# Mutating a minibinder against an ABM domain-containing protein

The target is a bacterial ABM domain-containing protein: MVIELLRFKVTPELRENYIQKDAEIWTTALAKYPGFLGKEVWINPHNTTEVIFIVRWETKEQWQAIPQADLQAIEKNFAQAFGDNYELLELAEYQVRKFAN

The starting minibinder is: NNEEEIEEAIQELFRMARALRKIKEELEEAEEEGGEEAEERIKELKERYRDARADLIVLARYIVRHASDQ

Predicted starting complex, target first:
């Protein structure tokens, strides 16, 4: 299992609307692709501008296989629906491991 | 060569980041000027900013999902 982490900065007053629009547009679209296992949204109680998306993919190959043009279209639709008050701060990959007993 | 492709994408990401900053500066200048002509320029600059930001985010996602296997 692979984790895609996205960290954003948003205007605090718009944070809940940002999360709602992300669910309606991004999460809905991603759920159609093979290997999408789910998405969590994390907020930081010590920094009200911070939103972290944790996207789980079954395999890295399935994550890599999403057409770039599809991601471009989804992001442009999201930006048009939400507006201007968000900024990408970090993207990262993590790979999940189990510990042996 | 995947390594060369990722290096080129990273350089493009830096170019896009600089372009976004430039658009933001122009937008701030237009907002300070004000007036009817500035309103139309502000609308255009906001649209350009929004499109360029979308392209930058998606390029960054490409880099991350393709770069990490070395």
């Amino acid at each position: 299992m692979v984790i895609e982490l996205l960290r954003f900065k948003v205007t605090p007053e718009l944070r809940e609307n940002y999360i709602q629009k992300d669910a309606e547009i991004w999460t809905t679209a991603l759920a159609k692709y093979p290997g999408f296992l789910g998405k969590e949204v994390w907020i930081n109680p010590h920094n009200t501008t911070e939103v972290i998306f944790i996207v789980r993919w079954e395999t890295k190959e399935q994550w890599q296989a999403i057409p770039q043009a599809d991601l471009q279209a989804i992001e442009k639709n999201f930006a048009q629906a939400f507006g201007d008050n968000y900024e990408l701060l970090e993207l990262a990959e993590y790979q999940v491991r189990k510990f042996a007993n | 060569n995947n390594e060369e492709e990722i290096e080129e994408a990273i350089q493009e990401l830096f170019r896009m980041a600089r372009a976004l900053r430039k658009i933001k500066e122009e937008l701030e200048e237009a907002e300070e000027e004000g007036g009817e002509e500035a309103e139309e320029r502000i609308k255009e600059l906001k649209e350009r900013y929004r499109d360029a930001r979308a392209d930058l985010i998606v390029l960054a996602r490409y880099i991350v999902r393709h770069a990490s296997d070395q």

All structures and outcomes here are computed rather than measured, with each mutation's effect inferred from how a model rates the predicted interface.

1. What does Y62F do to the starting binder, our first reference, where Y62 rests against target Q68? Predicted binding is unchanged. Phenylalanine keeps the contact, suggesting that the hydroxyl is dispensable.

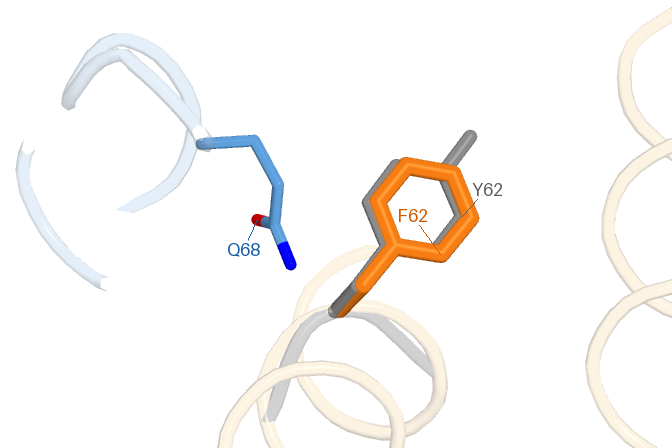
Y62F beside target Q68, with the old side chain gray, the new one orange and target residues blue. Only one of the repeated predictions is pictured each time, with dashes for its possible hydrogen bonds; only those that persist from model to model count as bonds in the text.

2. Binder D69 forms a salt bridge with target K60, so what follows from reversing its charge with D69K? The mutation is predicted to be neutral. Lysine finds no steady partner, so this bridge from the binder's tail probably contributes little.

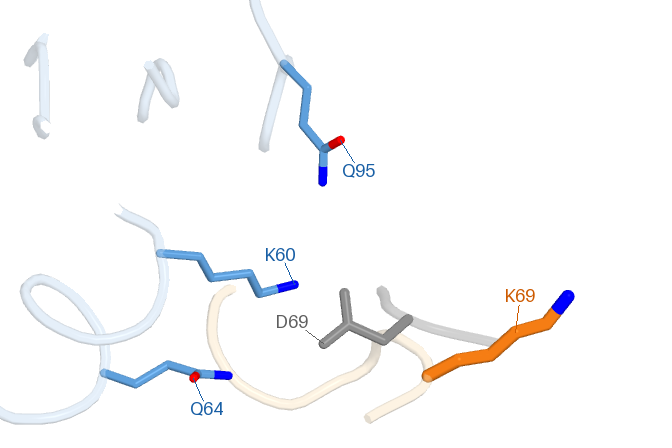
D69K with target K60, Q64 and Q95.

3. What if Y62L replaces the ring touching target Q68 with a branched chain? The design ranks about the same. Leucine still meets Q68, so aromaticity seems unnecessary, and binder R50 and R53 shed some polar contacts around target G83 and D84 without evident cost.

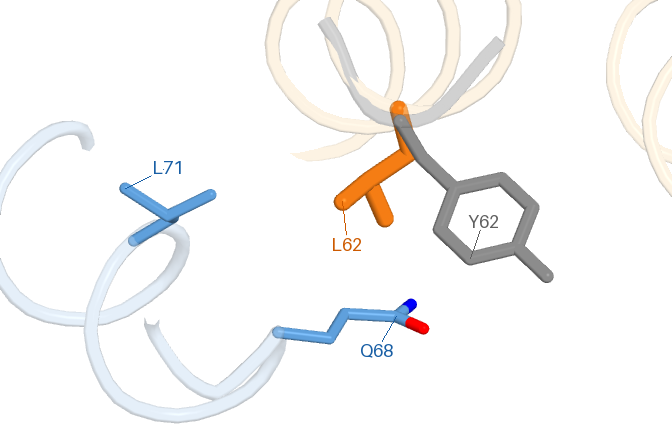
Y62L with target Q68 and L71.

4. Binder R65 hydrogen-bonds to target Q68 and the backbone of target W63, Q64 and I66, while binder S68 bonds to target K60 and E93. How does R65H/S68A fare? It ranks worse. Histidine bonds to target E4 and W63 but misses I66 and Q68, and alanine has no steady contact. Either loss could be responsible.

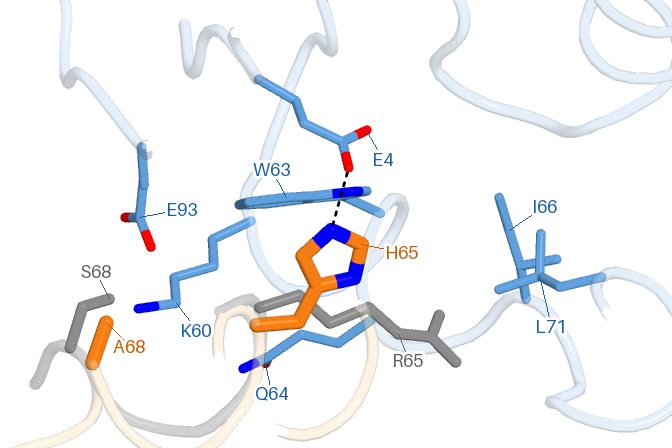
R65H/S68A with target E4, K60, W63, Q64, I66 and E93.

5. Binder R53 pairs with target D84 and bonds to the backbone of target G83, D84 and Y86. What happens when R53I/R65E replaces it along with the arginine beside target W63? Predicted binding is greatly reduced. The model cannot place the binder reliably, perhaps because hydrogen-bond donors disappear at both sites together.

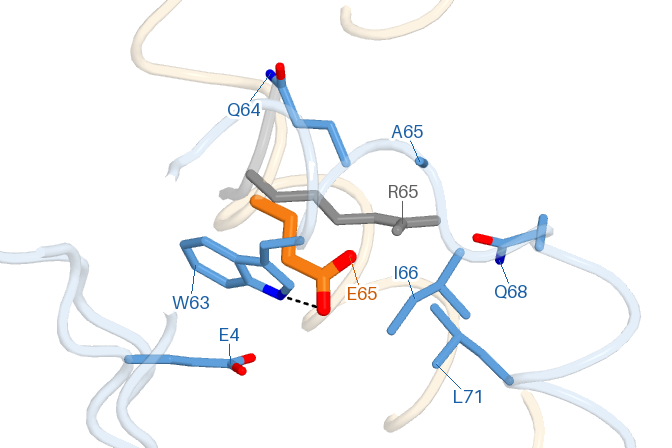
R65E with target W63, Q64, I66 and Q68.

6. How about R50Q/Y62T, given that binder R50 lies against target A79 and pairs with D84, while binder Y62 touches target Q68? The pair is predicted to be deleterious. Both new residues only graze the target, suggesting insufficient reach, although their effects cannot be separated.

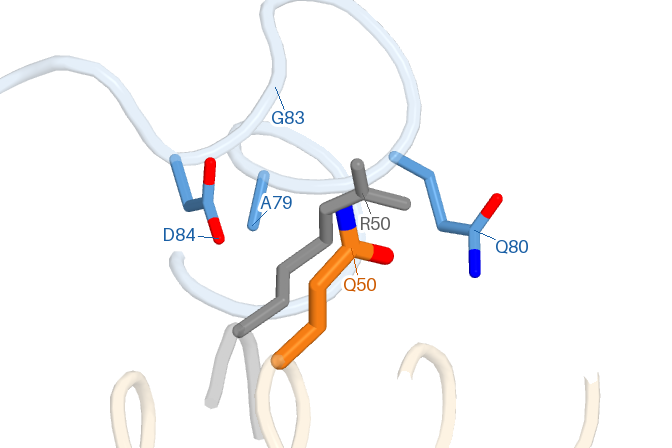
R50Q with target A79, Q80, G83 and D84.

7. What does D69L do by making the partner of target K60 hydrophobic? Predicted binding stays level. Like lysine, leucine makes no lasting contact, again suggesting an optional salt bridge. The starting design remains the reference.

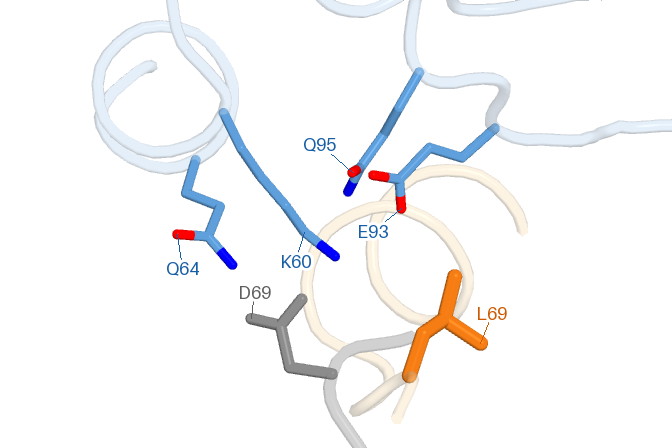
D69L with target K60, Q64, E93 and Q95.

8. Binder I10, in the first helix, has no steady target contact. What should we expect of I10K? It is predicted to boost binding and joins the reference. Lysine also stays off the target. Elsewhere, binder K46 meets target D84, while binder V58 and R61 lose target E75 and L6, respectively. These shifts do not clearly explain the gain.

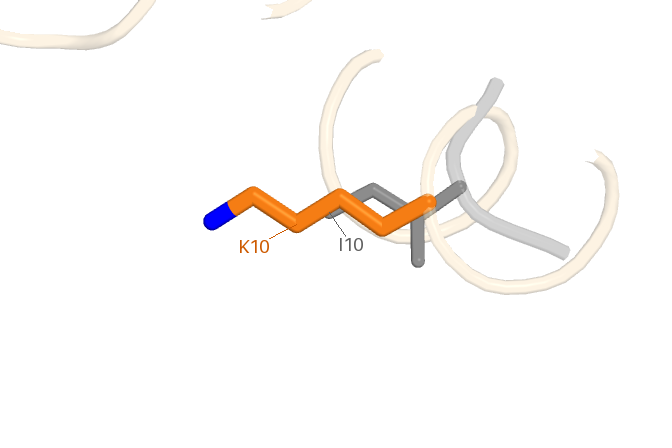
I10K, with no target residue close enough to draw.

9. Binder V64, in the second helix, sits against target L91, A92 and E93. What comes of enlarging it with V64L? The design ranks better and becomes the reference. Leucine trades E93 for target W63, plausibly a better hydrophobic partner. Binder Y49 also gains a hydrogen bond to target E87, and binder I57 reaches target Y86.

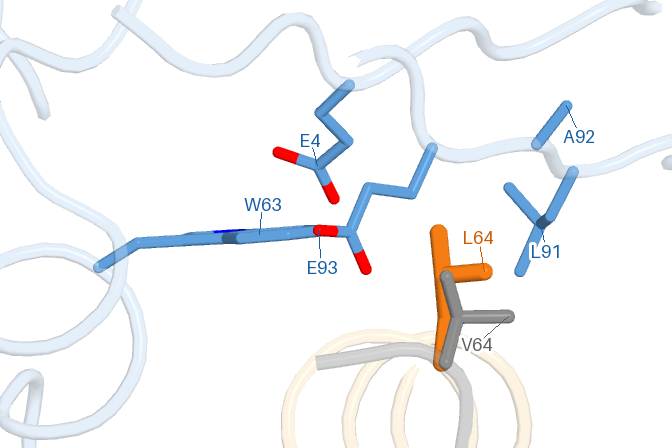
V64L with target W63, L91, A92 and E93.

10. What if R50S shortens the side chain touching target A79 and D84? This is expected to reduce affinity. Serine hardly reaches either, and although binder R53 picks up a salt bridge to D84, that apparently cannot replace the long side chain at 50.

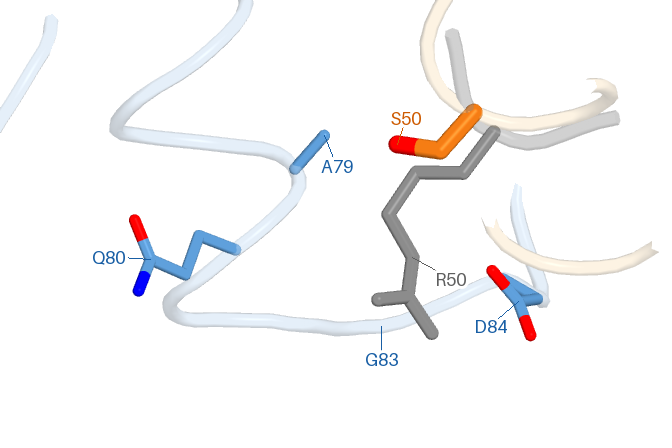
R50S with target A79, Q80, G83 and D84.

11. How does R53F fare where arginine bonds to the backbone of target G83, D84 and Y86? Predicted binding is reduced. The ring lies against target Y86, E87 and L88 but cannot donate hydrogen bonds, which this stretch of backbone seems to favor.

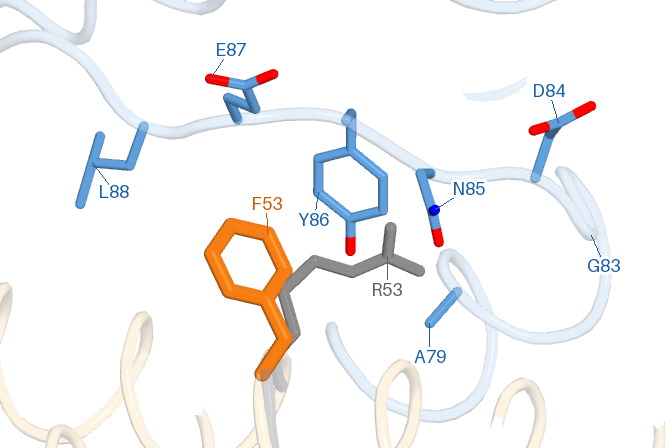
R53F with target G83, D84, Y86, E87 and L88.

12. Binder A30 is another first-helix residue without a steady target contact, so what does A30L do? It is predicted to be neutral and is not kept. Leucine does not engage the target either, which probably explains the indifference.

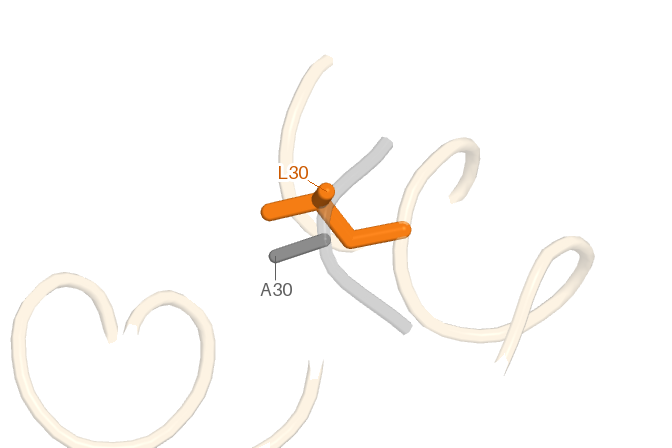
A30L, with no target residue near enough to show.

13. What happens when R50N/R65S replaces the arginines contacting target A79 and D84 at one end and target W63, Q64, I66 and Q68 at the other? The design ranks far worse. Asparagine has no steady partner, while serine keeps W63 and Q64 but loses the bonds to I66 and Q68. Shortening both probably loosens both ends of the interface.

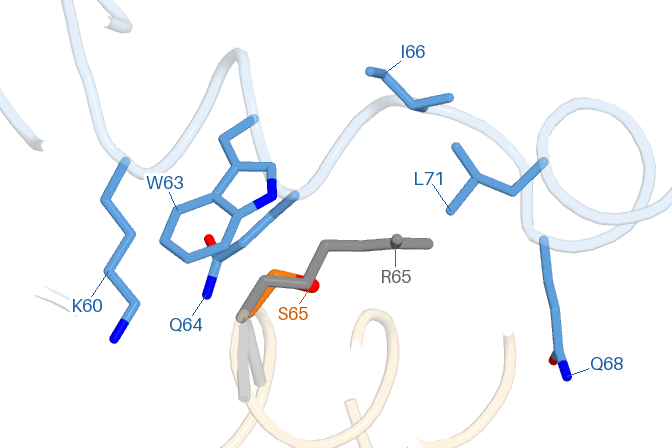
R65S with target W63, Q64, I66 and Q68.

14. Binder L59 only brushes target Q68. What does the added bulk of L59F bring? It is predicted to diminish binding. Phenylalanine likewise only skims Q68, and binder Y49 loses its bond to target E87, but the contacts give no clear cause.

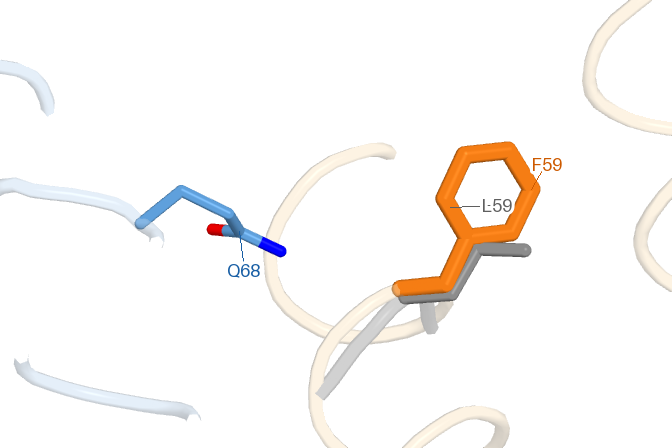
L59F beside target Q68.

15. What if L64A trims the side chain nestled against target W63, L91 and A92? The design ranks worse. Alanine keeps L91 and A92 but loses W63, and a lone methyl group probably covers too little of this patch.

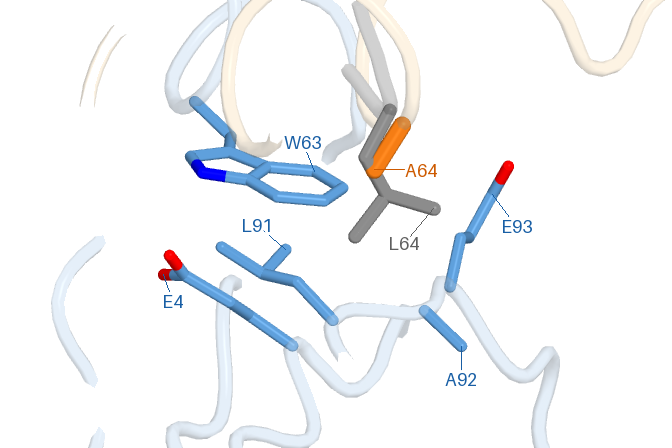
L64A with target W63, L91, A92 and E93.

16. Binder N2 has no steady target partner, and binder Y62 leans on target Q68. How does N2M/Y62W compare? Predicted binding is unchanged. Methionine remains unengaged and tryptophan keeps Q68, so position 62 seems to accept various large side chains. Binder Y49 loses its bond to target E87 here too, suggesting that bond matters little.

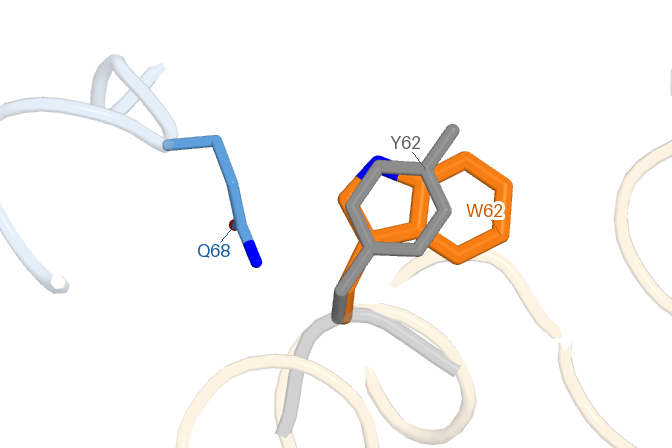
Y62W beside target Q68.

17. With binder H66 against target Q64 and binder D69 paired with target K60, what follows from H66L/D69N? The pair is predicted to be strongly deleterious, and no reliable binding arrangement emerges. Earlier tolerance at 69 casts suspicion on H66L, but neither mutation is tested alone.

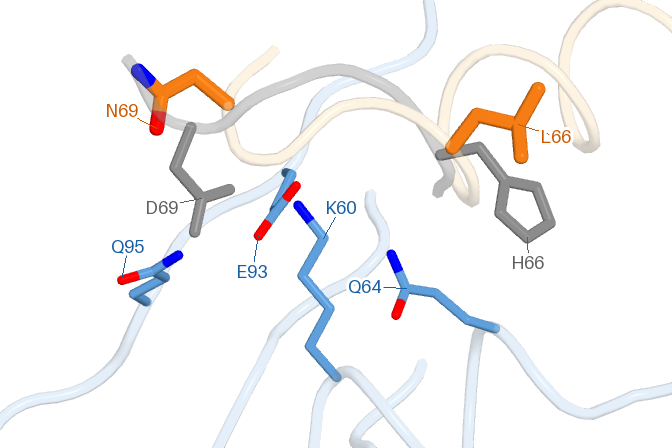
H66L/D69N laid onto the earlier design's pose, with target K60, Q64, E93 and Q95.

18. Binder R53 bonds to the backbone of target G83, D84 and Y86, and binder L64 touches target W63, L91 and A92. What does R53N/L64V do? It is expected to enhance affinity and becomes the reference. Asparagine keeps only the Y86 backbone bond, and valine trades W63 back for target E93. This design differs from the outranked reference of round 8 only by R53N, which points to asparagine as the source of the gain. A compact donor may satisfy the backbone while giving up less flexibility than arginine.

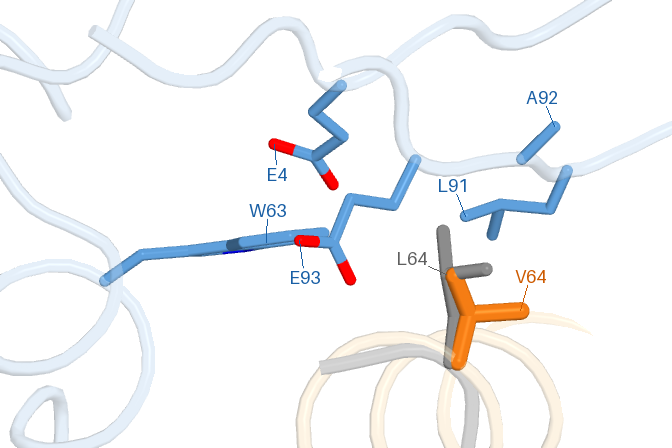
L64V with target W63, L91, A92 and E93.

19. What does R65E do alone, where arginine bonds to target Q68 and the backbone of target W63, Q64 and I66? Predicted binding is sharply reduced. Glutamate keeps contact with W63 and a bond from its own backbone to Q64, but loses I66 and Q68, and binder H66 slips off target Q64. A carboxylate cannot donate hydrogen bonds to backbone carbonyls, which likely explains the drop.

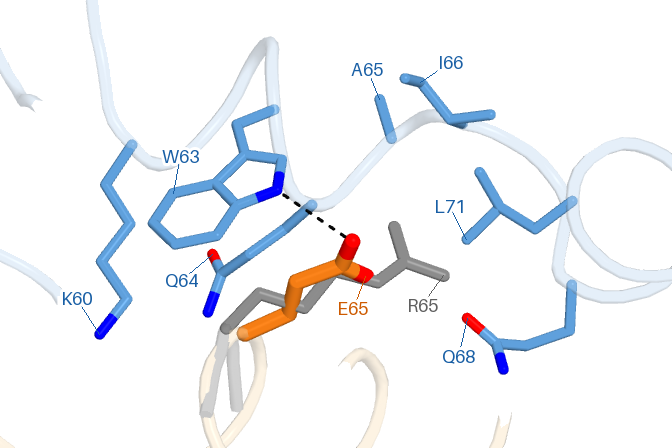
R65E with target W63, Q64, A65, I66 and Q68.

The best design comes from round 18, carries I10K/R53N relative to the start, and ranks far better than it: NNEEEIEEAKQELFRMARALRKIKEELEEAEEEGGEEAEERIKELKERYRDANADLIVLARYIVRHASDQ

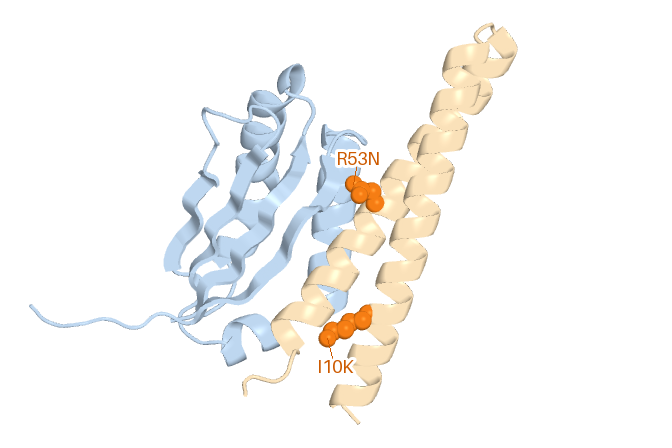
The final complex, with the target pale blue, the binder pale orange and the side chains changed by I10K/R53N as orange spheres.

So what does this target want? The predictions favor a helix that offers hydrogen-bond donors to the target's backbone at both ends of the site. Arginine at binder position 65 is the clearest preference. Position 53 does best with asparagine facing target Y86, and position 50 favors a long arginine reaching target A79. Position 64 suits valine or leucine against target L91 and A92, with leucine ahead in the only direct comparison. In the modelled center, binder I57 covers target F8 and L88, binder V58 meets target Q68, and binder R61 pairs with target E4, though none of these is varied.

Lysine at binder position 10 is favored for unclear reasons, while 62 accepts several large side chains and 69 can do without its salt bridge. The predictions argue against an acid at 65, phenylalanine at 53 or 59, serine at 50 and alanine at 64. On the weaker evidence of paired mutations, they also favor leaving R65 unshortened and H66 in place.